Client: The target is a DUF5640 domain-containing protein from Paenibacillaceae.

Its sequence: MSKLRALFMFIGILFAISGCTQKNEDLIIGNWVGDQASQKFGVIEELSQYNYLEITNTEVIIKNFVYLMQDNKMVMEFSDGEKQMKYELINKNHITINNKRYTIDLKKNEMTIKNENVELHYKKEGK

The starting nanobody: DVQLQASGGGSVQAGGSLRLSCVASQNIESLAMMGWYRQVPGSQRERVALIFNLFAESAGSVEGRFTISRDNAKNSIYLQMNNLKPEDSAVYYCRAVKLDEYWGQGTQVTVSS

Structure prediction before any mutation:
């Protein structure tokens, strides 16, 4: 009896904790199209080398694409290479990606990720 | 329009090296992407390597053996091909994308066993 009630309470707590972060997880999850990455001489940030993010519950897949005109339609052509990175939303304004800390401004359809070296702007694809 | 001239092909024995060059008719810093592709008769073109600004990648089939590089001052990209194998024999084409795609005329690479 008591152990079974504690198990339900533990499951409920996990669900509530997930619910508390669910709003941010809902906002960040999806495909994000960035500006062309800007590079500064002598400053290299791995994240800025990619212009497309696929974000799931636990990971970011970073990709590159170019716009290509095919048959009078603009399409995305992706490179073969992709890289998988772990991320963690620390709080509303901070995220780690591949163990590097960034400031994040996350909105429904727009996201800005920045540190002292870069400021990356994304728009959510399909929304 | 972007015009591309590929060169540097030739014949080499297996294990050898070649360096391909591709010269663009305009400033390559204005291009979204450049790359190298190869084709054997009867097959589709295969992507070999790409370069996006400072990011570069090579296809898994040539990983560790082929390296793409860029020289903005010469409006050129290069493909350094090391440890060549007979299956690398193909016509190699360079490609550029600035919304439209542009292709060089190709350069033949022949690797004998």
């Amino acid at each position: 009896m008591s152990k079974l009630r504690a198990l339900f309470m533990f499951i409920g707590i996990l669900f509530a904790i997930s619910g508390c972060t669910q709003k941010n997880e809902d906002l960040i999850i999806g495909n994000w199209v960035g500006d062309q990455a800007s590079q500064k001489f002598g400053v290299i940030e791995e994240l800025s080398q990619y212009n497309y993010l696929e974000i799931t519950n636990t990971e970011v897949i970073i990709k590159n694409f170019v716009y290509l005109m095919q048959d009078n339609k603009m399409v995305m052509e992706f490179s073969d290479g992709e890289k998988q990175m772990k991320y963690e939303l620390i709080n509303k304004n901070h995220i780690t990606i591949n163990n590097k800390r960034y400031t994040i401004d996350l909105k429904k359809n727009e996201m800005t990720i920045k540190n002292e070296n870069v400021e990356l702007h994304y728009k959510k694809e399909g929304k | 329009d972007v015009q591309l001239q590929a060169s540097g092909g030739g014949s080499v024995q297996a294990g050898g090296s070649l360096r391909l060059s591709c010269v663009a008719s305009q400033n390559i810093e204005s291009l979204a992407m450049m790359g190298w592709y190869r084709q054997v008769p009867g097959s589709q073109r295969e992507r070999v390597a790409l370069i996006f600004n400072l990011f570069a990648e090579s296809a898994g089939s040539v990983e560790g053996r082929f390296t793409i590089s860029r020289d903005n001052a010469k409006n050129s990209i290069y493909l350094q091909m090391n440890n060549l194998k007979p299956e690398d024999s193909a016509v190699y084409y360079c490609r550029a994308v600035k919304l439209d795609e542009y292709w060089g005329q190709g350069t033949q690479v022949t690797v004998s066993s």

Consultant: Every structure and binding outcome here is predicted rather than measured.

Client: Numbering sequentially along each chain, does N53P/V97P in the binder improve complementarity with the target?

Consultant: No, predicted binding is far worse. In the parent, binder V97 in CDR3 rests against target V66 and L68, while binder N53 in CDR2 only grazes target Q39. The mutant cannot be placed reliably. Proline restricts the backbone and removes its amide hydrogen, so either change might distort a loop.

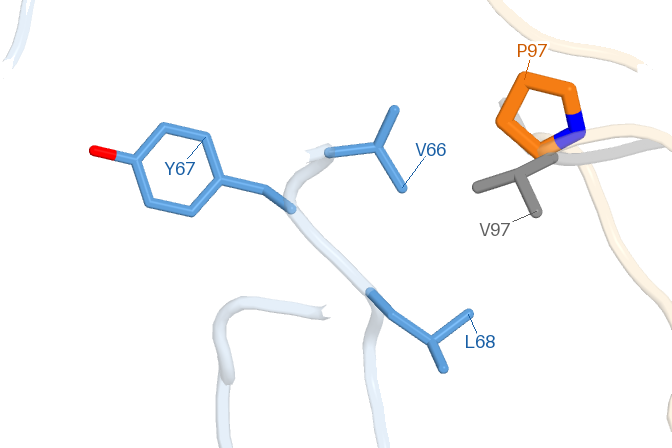
V97P laid onto the parent's pose near target V66, Y67 and L68, with the old side chain gray, the new orange and target residues blue. Each close-up shows one of several predicted models, with close polar atoms joined by dashes; only those that persist from model to model count as bonds in the text.

Client: Would E57N make a stronger or weaker binder?

Consultant: Weaker, by prediction. Binder E57 hydrogen-bonds to the backbone of target D80 and G81, whereas the shorter asparagine hardly reaches them. Losing those bonds apparently outweighs any relief from removing a negative charge beside D80.

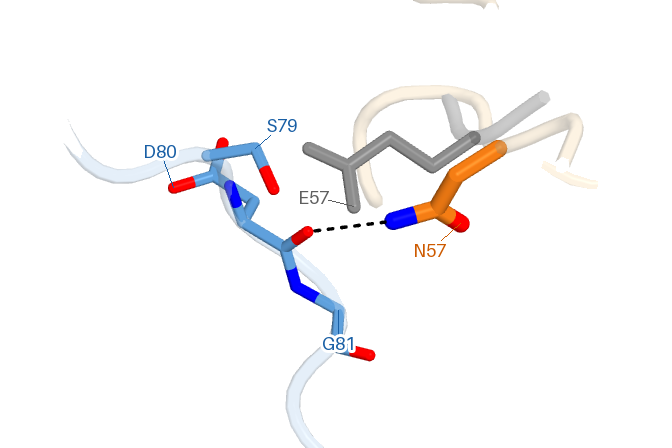
E57N beside target S79, D80 and G81.

Client: Your verdict on M33L/F52I: tighter, looser or the same?

Consultant: Tighter in the prediction, so this becomes the parent. Binder M33 only brushes target V66 and E77, but leucine settles against V66. Isoleucine at 52 keeps the ring's contacts with target N64, V66 and S79 and adds F65. Branched aliphatic side chains seem to suit this strand, though neither change is tested alone.

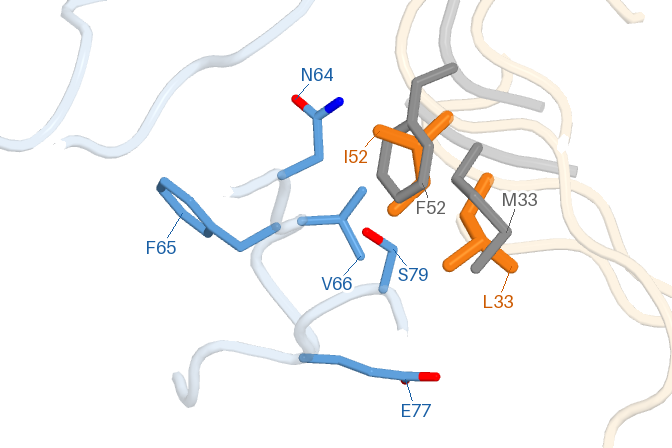
M33L/F52I with target N64, F65, V66, E77 and S79.

Client: True or false: the L50T mutant and the parent bind about equally?

Consultant: False; the mutant is predicted to bind worse. Binder L50 leans on target S79, while threonine makes no lasting contact, probably because it is too short. The salt bridge from binder framework residue R47 to target E77 also disappears.

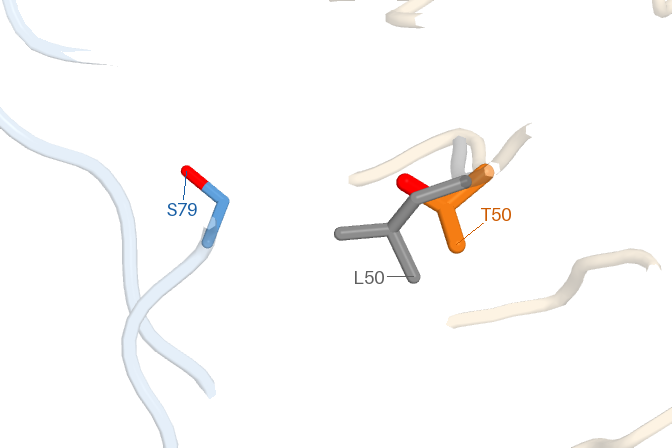
L50T next to target S79.

Client: Does A32F/R95H improve the fit?

Consultant: No, modelled binding worsens. In the parent, binder A32 touches target V66 and binder R95 forms a salt bridge with target E77. The mutant docks differently, with its phenylalanine against target Q49, Y50 and N51 and its histidine hydrogen-bonded to Q49. These new contacts apparently fail to compensate.

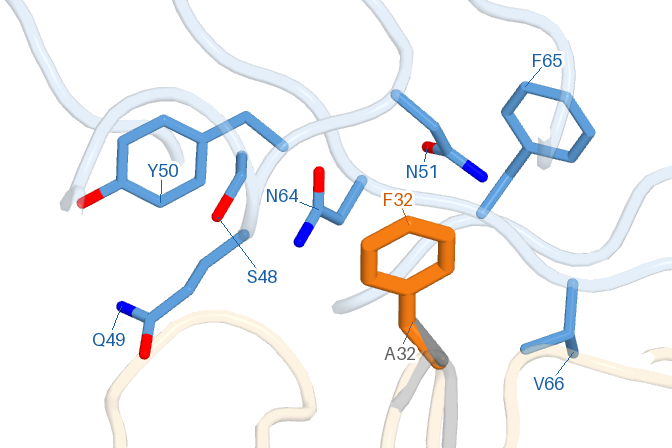
A32F, with the parent laid onto the mutant's pose, near target Q49, Y50, N51 and V66.

Client: Would you call E57L/L99I stronger or weaker?

Consultant: Far weaker, as computed, with no dependable pose. Leucine cannot replace the side-chain hydrogen bonds from binder E57 to target D80 and G81. Binder L99 lies against target Y67, M69 and M74 and pairs backbones with M69, which isoleucine might disturb. Either change could be responsible.

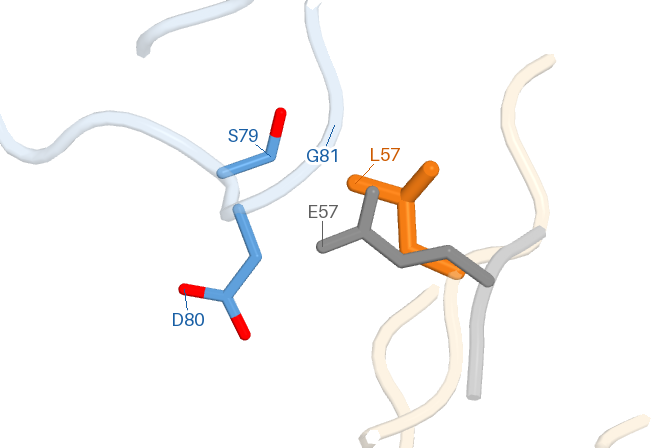
E57L laid onto the parent's pose near target S79, D80 and G81.

Client: Is L33K/N53Y tighter, looser or the same?

Consultant: Much looser in the prediction, and its placement is uncertain. Lysine would put a charge where binder L33 meets the hydrophobic target V66. Tyrosine adds bulk where binder N53 skims target S48 and N64. Both are plausible costs.

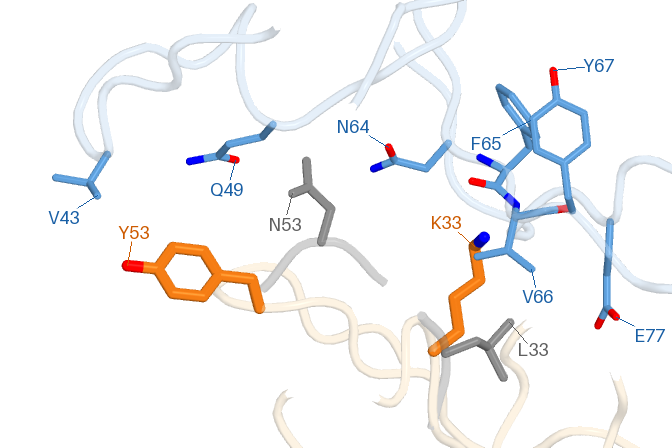
L33K/N53Y laid onto the parent's pose near target Q49, N64, V66 and E77.

Client: Suppose I claim R95H/L99F binds about as well as the parent. True or false?

Consultant: False; it is expected to bind far worse, and no trustworthy pose emerges. Histidine, shorter and mostly neutral, is unlikely to preserve the arginine's salt bridge to target E77. Phenylalanine may also fit poorly where the leucine meets target Y67, M69 and M74.

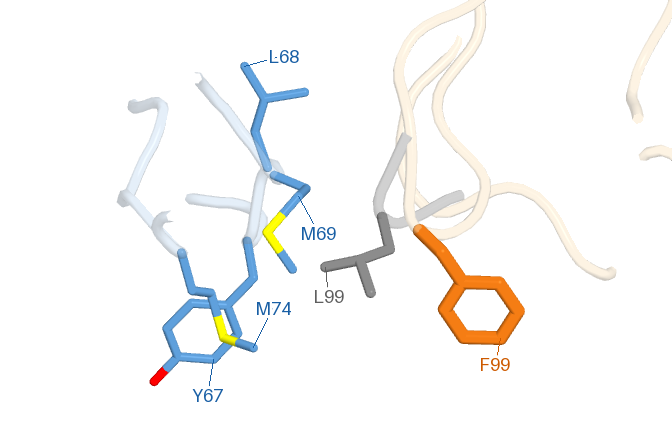
L99F laid onto the parent's pose near target Y67, L68, M69 and M74.

Client: Does I52Y/E57S make the interface more complementary?

Consultant: No, computed binding falls sharply. Tyrosine gives up the isoleucine's contact with target F65 but reaches F41 and hydrogen-bonds to Q39. Serine bonds to target D80, without the glutamate's link to G81. The pose shifts, separating binder A32 from target V66 and binder L99 from target Y67, which may outweigh the gains.

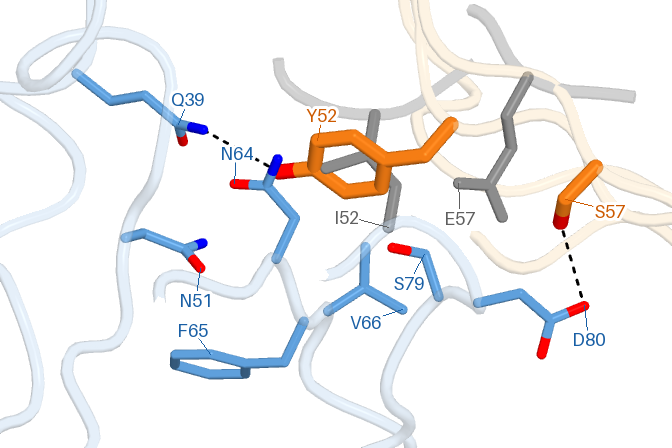
I52Y/E57S with target Q39, N64, F65, V66, S79 and D80.

Client: And would I52Y/E57H be stronger or weaker?

Consultant: Neither; it is predicted to be comparable, so the parent stays. Tyrosine again reaches target Q39 and F41, and also bonds to N51. Histidine keeps a bond to the backbone of target D80 and lies against G81. Only position 57 differs from the previous mutant, so alongside this tyrosine, histidine serves better than serine, perhaps through its longer reach.

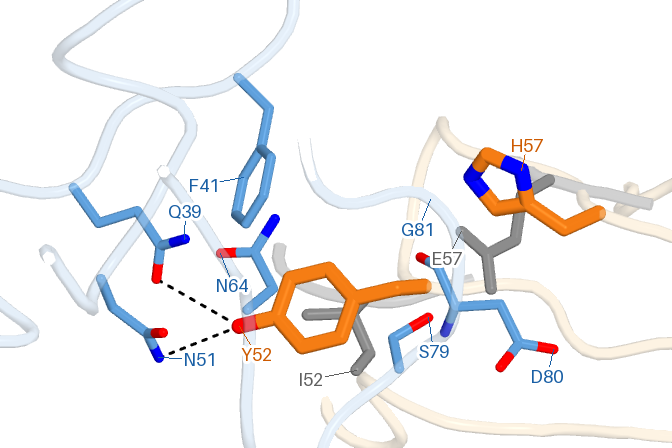
I52Y/E57H with target Q39, F41, N51, D80 and G81.

Client: What is the verdict on F55V?

Consultant: Tighter, as modelled, and it is carried forward. Binder F55 only grazes target Q49, Y50 and N64, whereas valine nestles against Q49 and Y50. Binder N53 also gains packing and a hydrogen bond with target N64. The smaller side chain probably lets CDR2 sit closer.

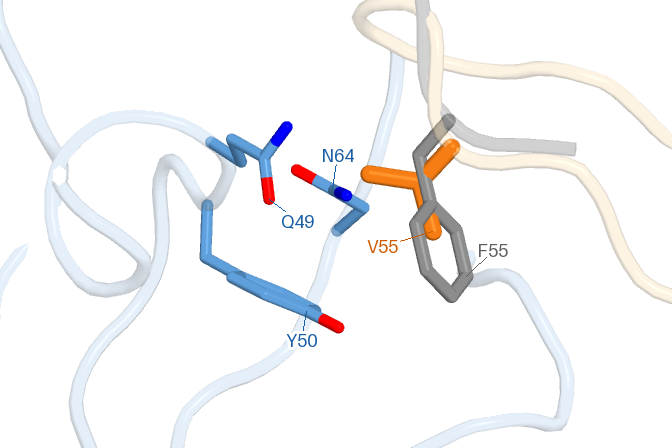
F55V beside target Q49, Y50 and N64.

Client: True or false: L50Y/I52S roughly matches this parent?

Consultant: False; predicted binding is far worse, with no reliable pose. Serine would remove much of the hydrophobic surface that binder I52 presents to target N64, F65 and V66. Tyrosine may be too large where binder L50 meets target S79.

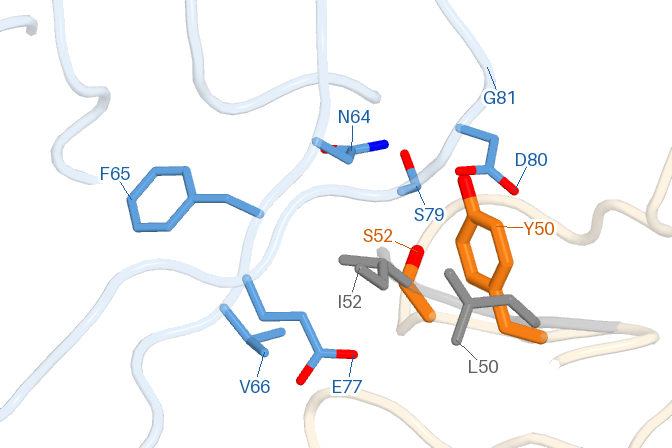
L50Y/I52S laid onto the parent's pose near target N64, F65, V66 and S79.

Client: Does L33F/R95W improve complementarity?

Consultant: No, modelled binding is much worse. The leucine's contact with target V66 and the arginine's salt bridge to target E77 give way to a different pose. Both new rings meet target Q49, and the phenylalanine also meets target Y50 and N51. As with A32F/R95H, added bulk, lost charge or both may displace the binder.

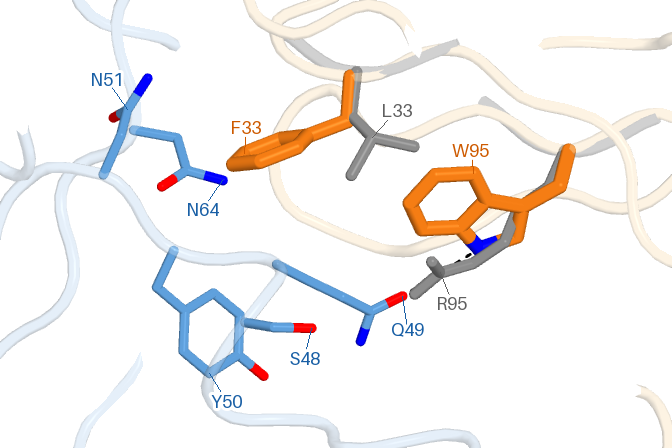
L33F/R95W, with the parent laid onto the mutant's pose, near target Q49, Y50 and N51.

Client: With A32P/L54G, is the binder stronger or weaker?

Consultant: Stronger by prediction, making this the new parent. Proline touches target V66 just as alanine does, and position 54 has no steady contact either way. Elsewhere, binder N53 gains a hydrogen bond to the backbone of target F65, and binder E57 bonds to target S79 and no longer sits near the charge of target D80. The changes may act through loop shape, but their shares cannot be separated.

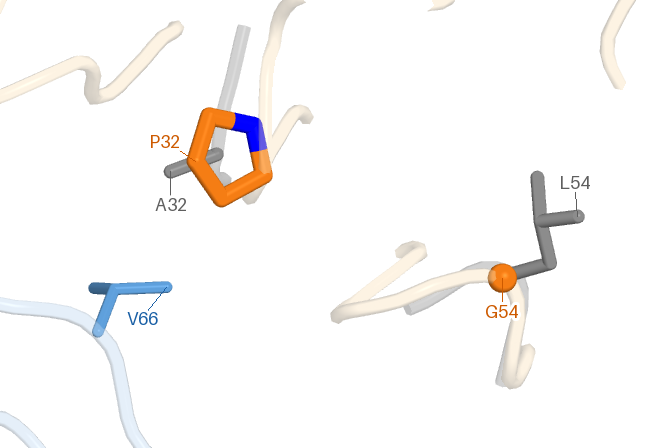
A32P/L54G with target V66.

Client: Tighter, looser or the same for K98N/D100L?

Consultant: About the same, as computed, so it is not kept. Neither residue at binder position 98 engages the target, and leucine at 100 only brushes target L68 and M69, like the aspartate.

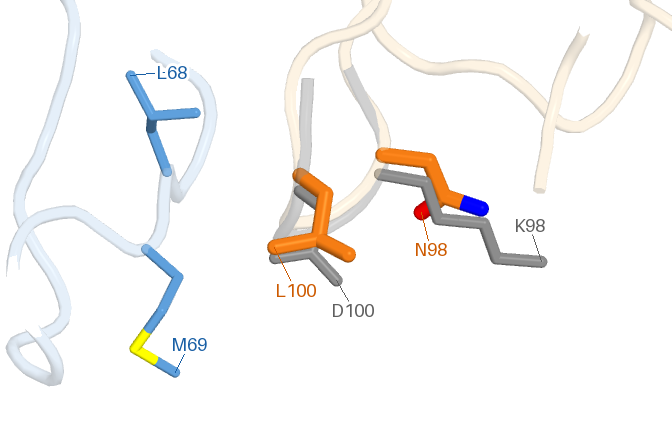
K98N/D100L near target L68 and M69.

Client: My claim is that L99G/E101Q and the parent bind about equally. True?

Consultant: True in the prediction, and the parent stays. Glycine loses the leucine's packing against target Y67, M69 and M74 but retains the backbone hydrogen bond with M69. Glutamine rests on target L68 as the glutamate does. The backbone at 99 may matter more than its side chain.

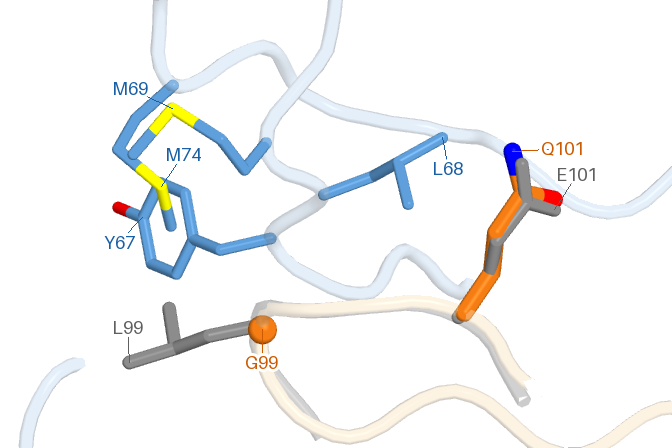
L99G/E101Q with target Y67, L68, M69 and M74.

Client: Does L99G/D100L give a better fit?

Consultant: No, predicted binding is essentially unchanged, and neither change is kept. Glycine again retains only the backbone bond to target M69. The new leucine now lies against M69, and binder V97 against target L68, possibly offsetting the lost packing.

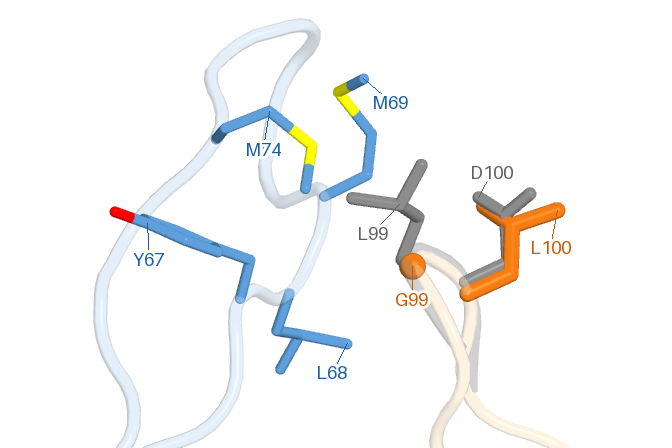
L99G/D100L with target Y67, L68, M69 and M74.

Client: Would E29S/M34L be stronger or weaker?

Consultant: Neither; computed binding is comparable, so the parent stands. These CDR1 positions make no steady target contact before or after. Binder V97 loses its contact with target V66, at no evident cost.

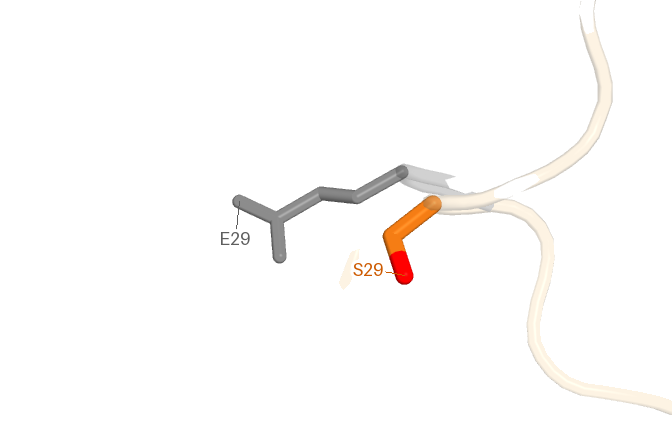
E29S, with no target residue close enough to draw.

Client: Your verdict on I52Q/E57H?

Consultant: Far looser, by prediction. Glutamine keeps the isoleucine's contacts with target N64, F65 and V66 but loses S79. It bonds to the backbone of F65, while binder N53 loses its own bond there. Histidine touches target G81 without the glutamate's hydrogen bonds to S79 and G81. Since E57H is tolerated alongside tyrosine in an earlier parent, the glutamine or the combination may be the problem.

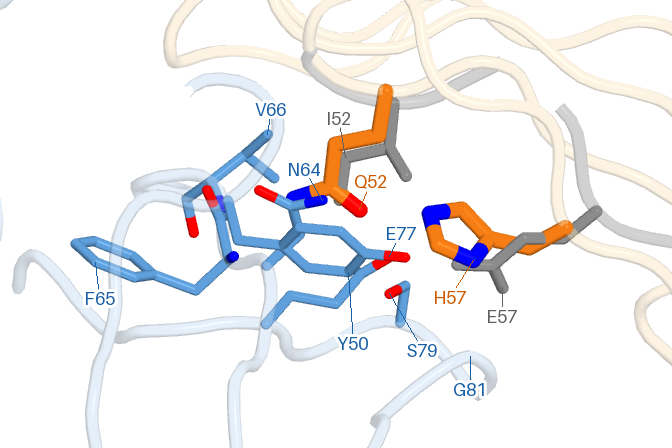
I52Q/E57H with target N64, F65, V66, S79 and G81.

Client: Which design comes out best overall?

Consultant: The one carrying A32P/M33L/F52I/L54G/F55V. It is predicted to bind far better than the start, with a confidently modelled interface.

Its sequence: DVQLQASGGGSVQAGGSLRLSCVASQNIESLPLMGWYRQVPGSQRERVALIINGVAESAGSVEGRFTISRDNAKNSIYLQMNNLKPEDSAVYYCRAVKLDEYWGQGTQVTVSS

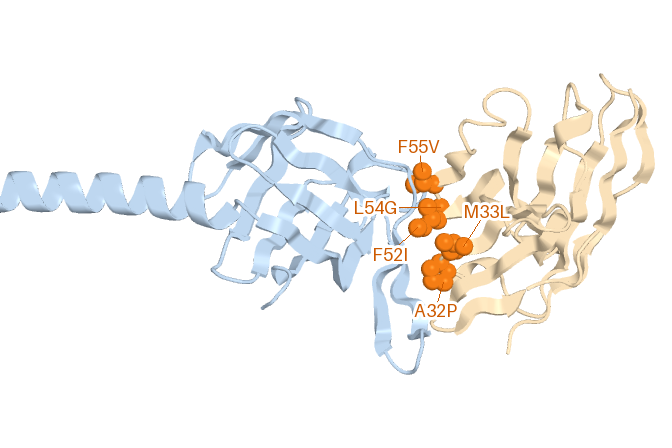
The final complex, with the target pale blue, the binder pale orange and side chains that differ from the start as orange spheres.

Client: So what does this target want from a binder?

Consultant: The predictions favor compact hydrophobic side chains around target V66, supplied by binder P32, L33, I52 and V97. In CDR2, they favor valine over phenylalanine at 55 beside target Q49, leucine at 50 against target S79, and N53 hydrogen-bonding to target N64 and F65. Binder G54 accompanies a gain without making a steady contact.

On the polar side, they favor keeping binder R47 and R95 paired with target E77, although R47 is never varied and R95 never alone. Position 57 needs a side chain that reaches and hydrogen-bonds to the target's S79 to G81 loop, as glutamate does. Binder position 99 pairs backbones with target M69, where leucine serves and glycine is tolerated.

The clearest things to avoid are the shortening changes L50T and E57N. Evidence from paired changes also argues against aromatics at 32, 33, 50 or 99, lysine at 33, serine or glutamine at 52, replacing R95, and prolines at 53 and 97.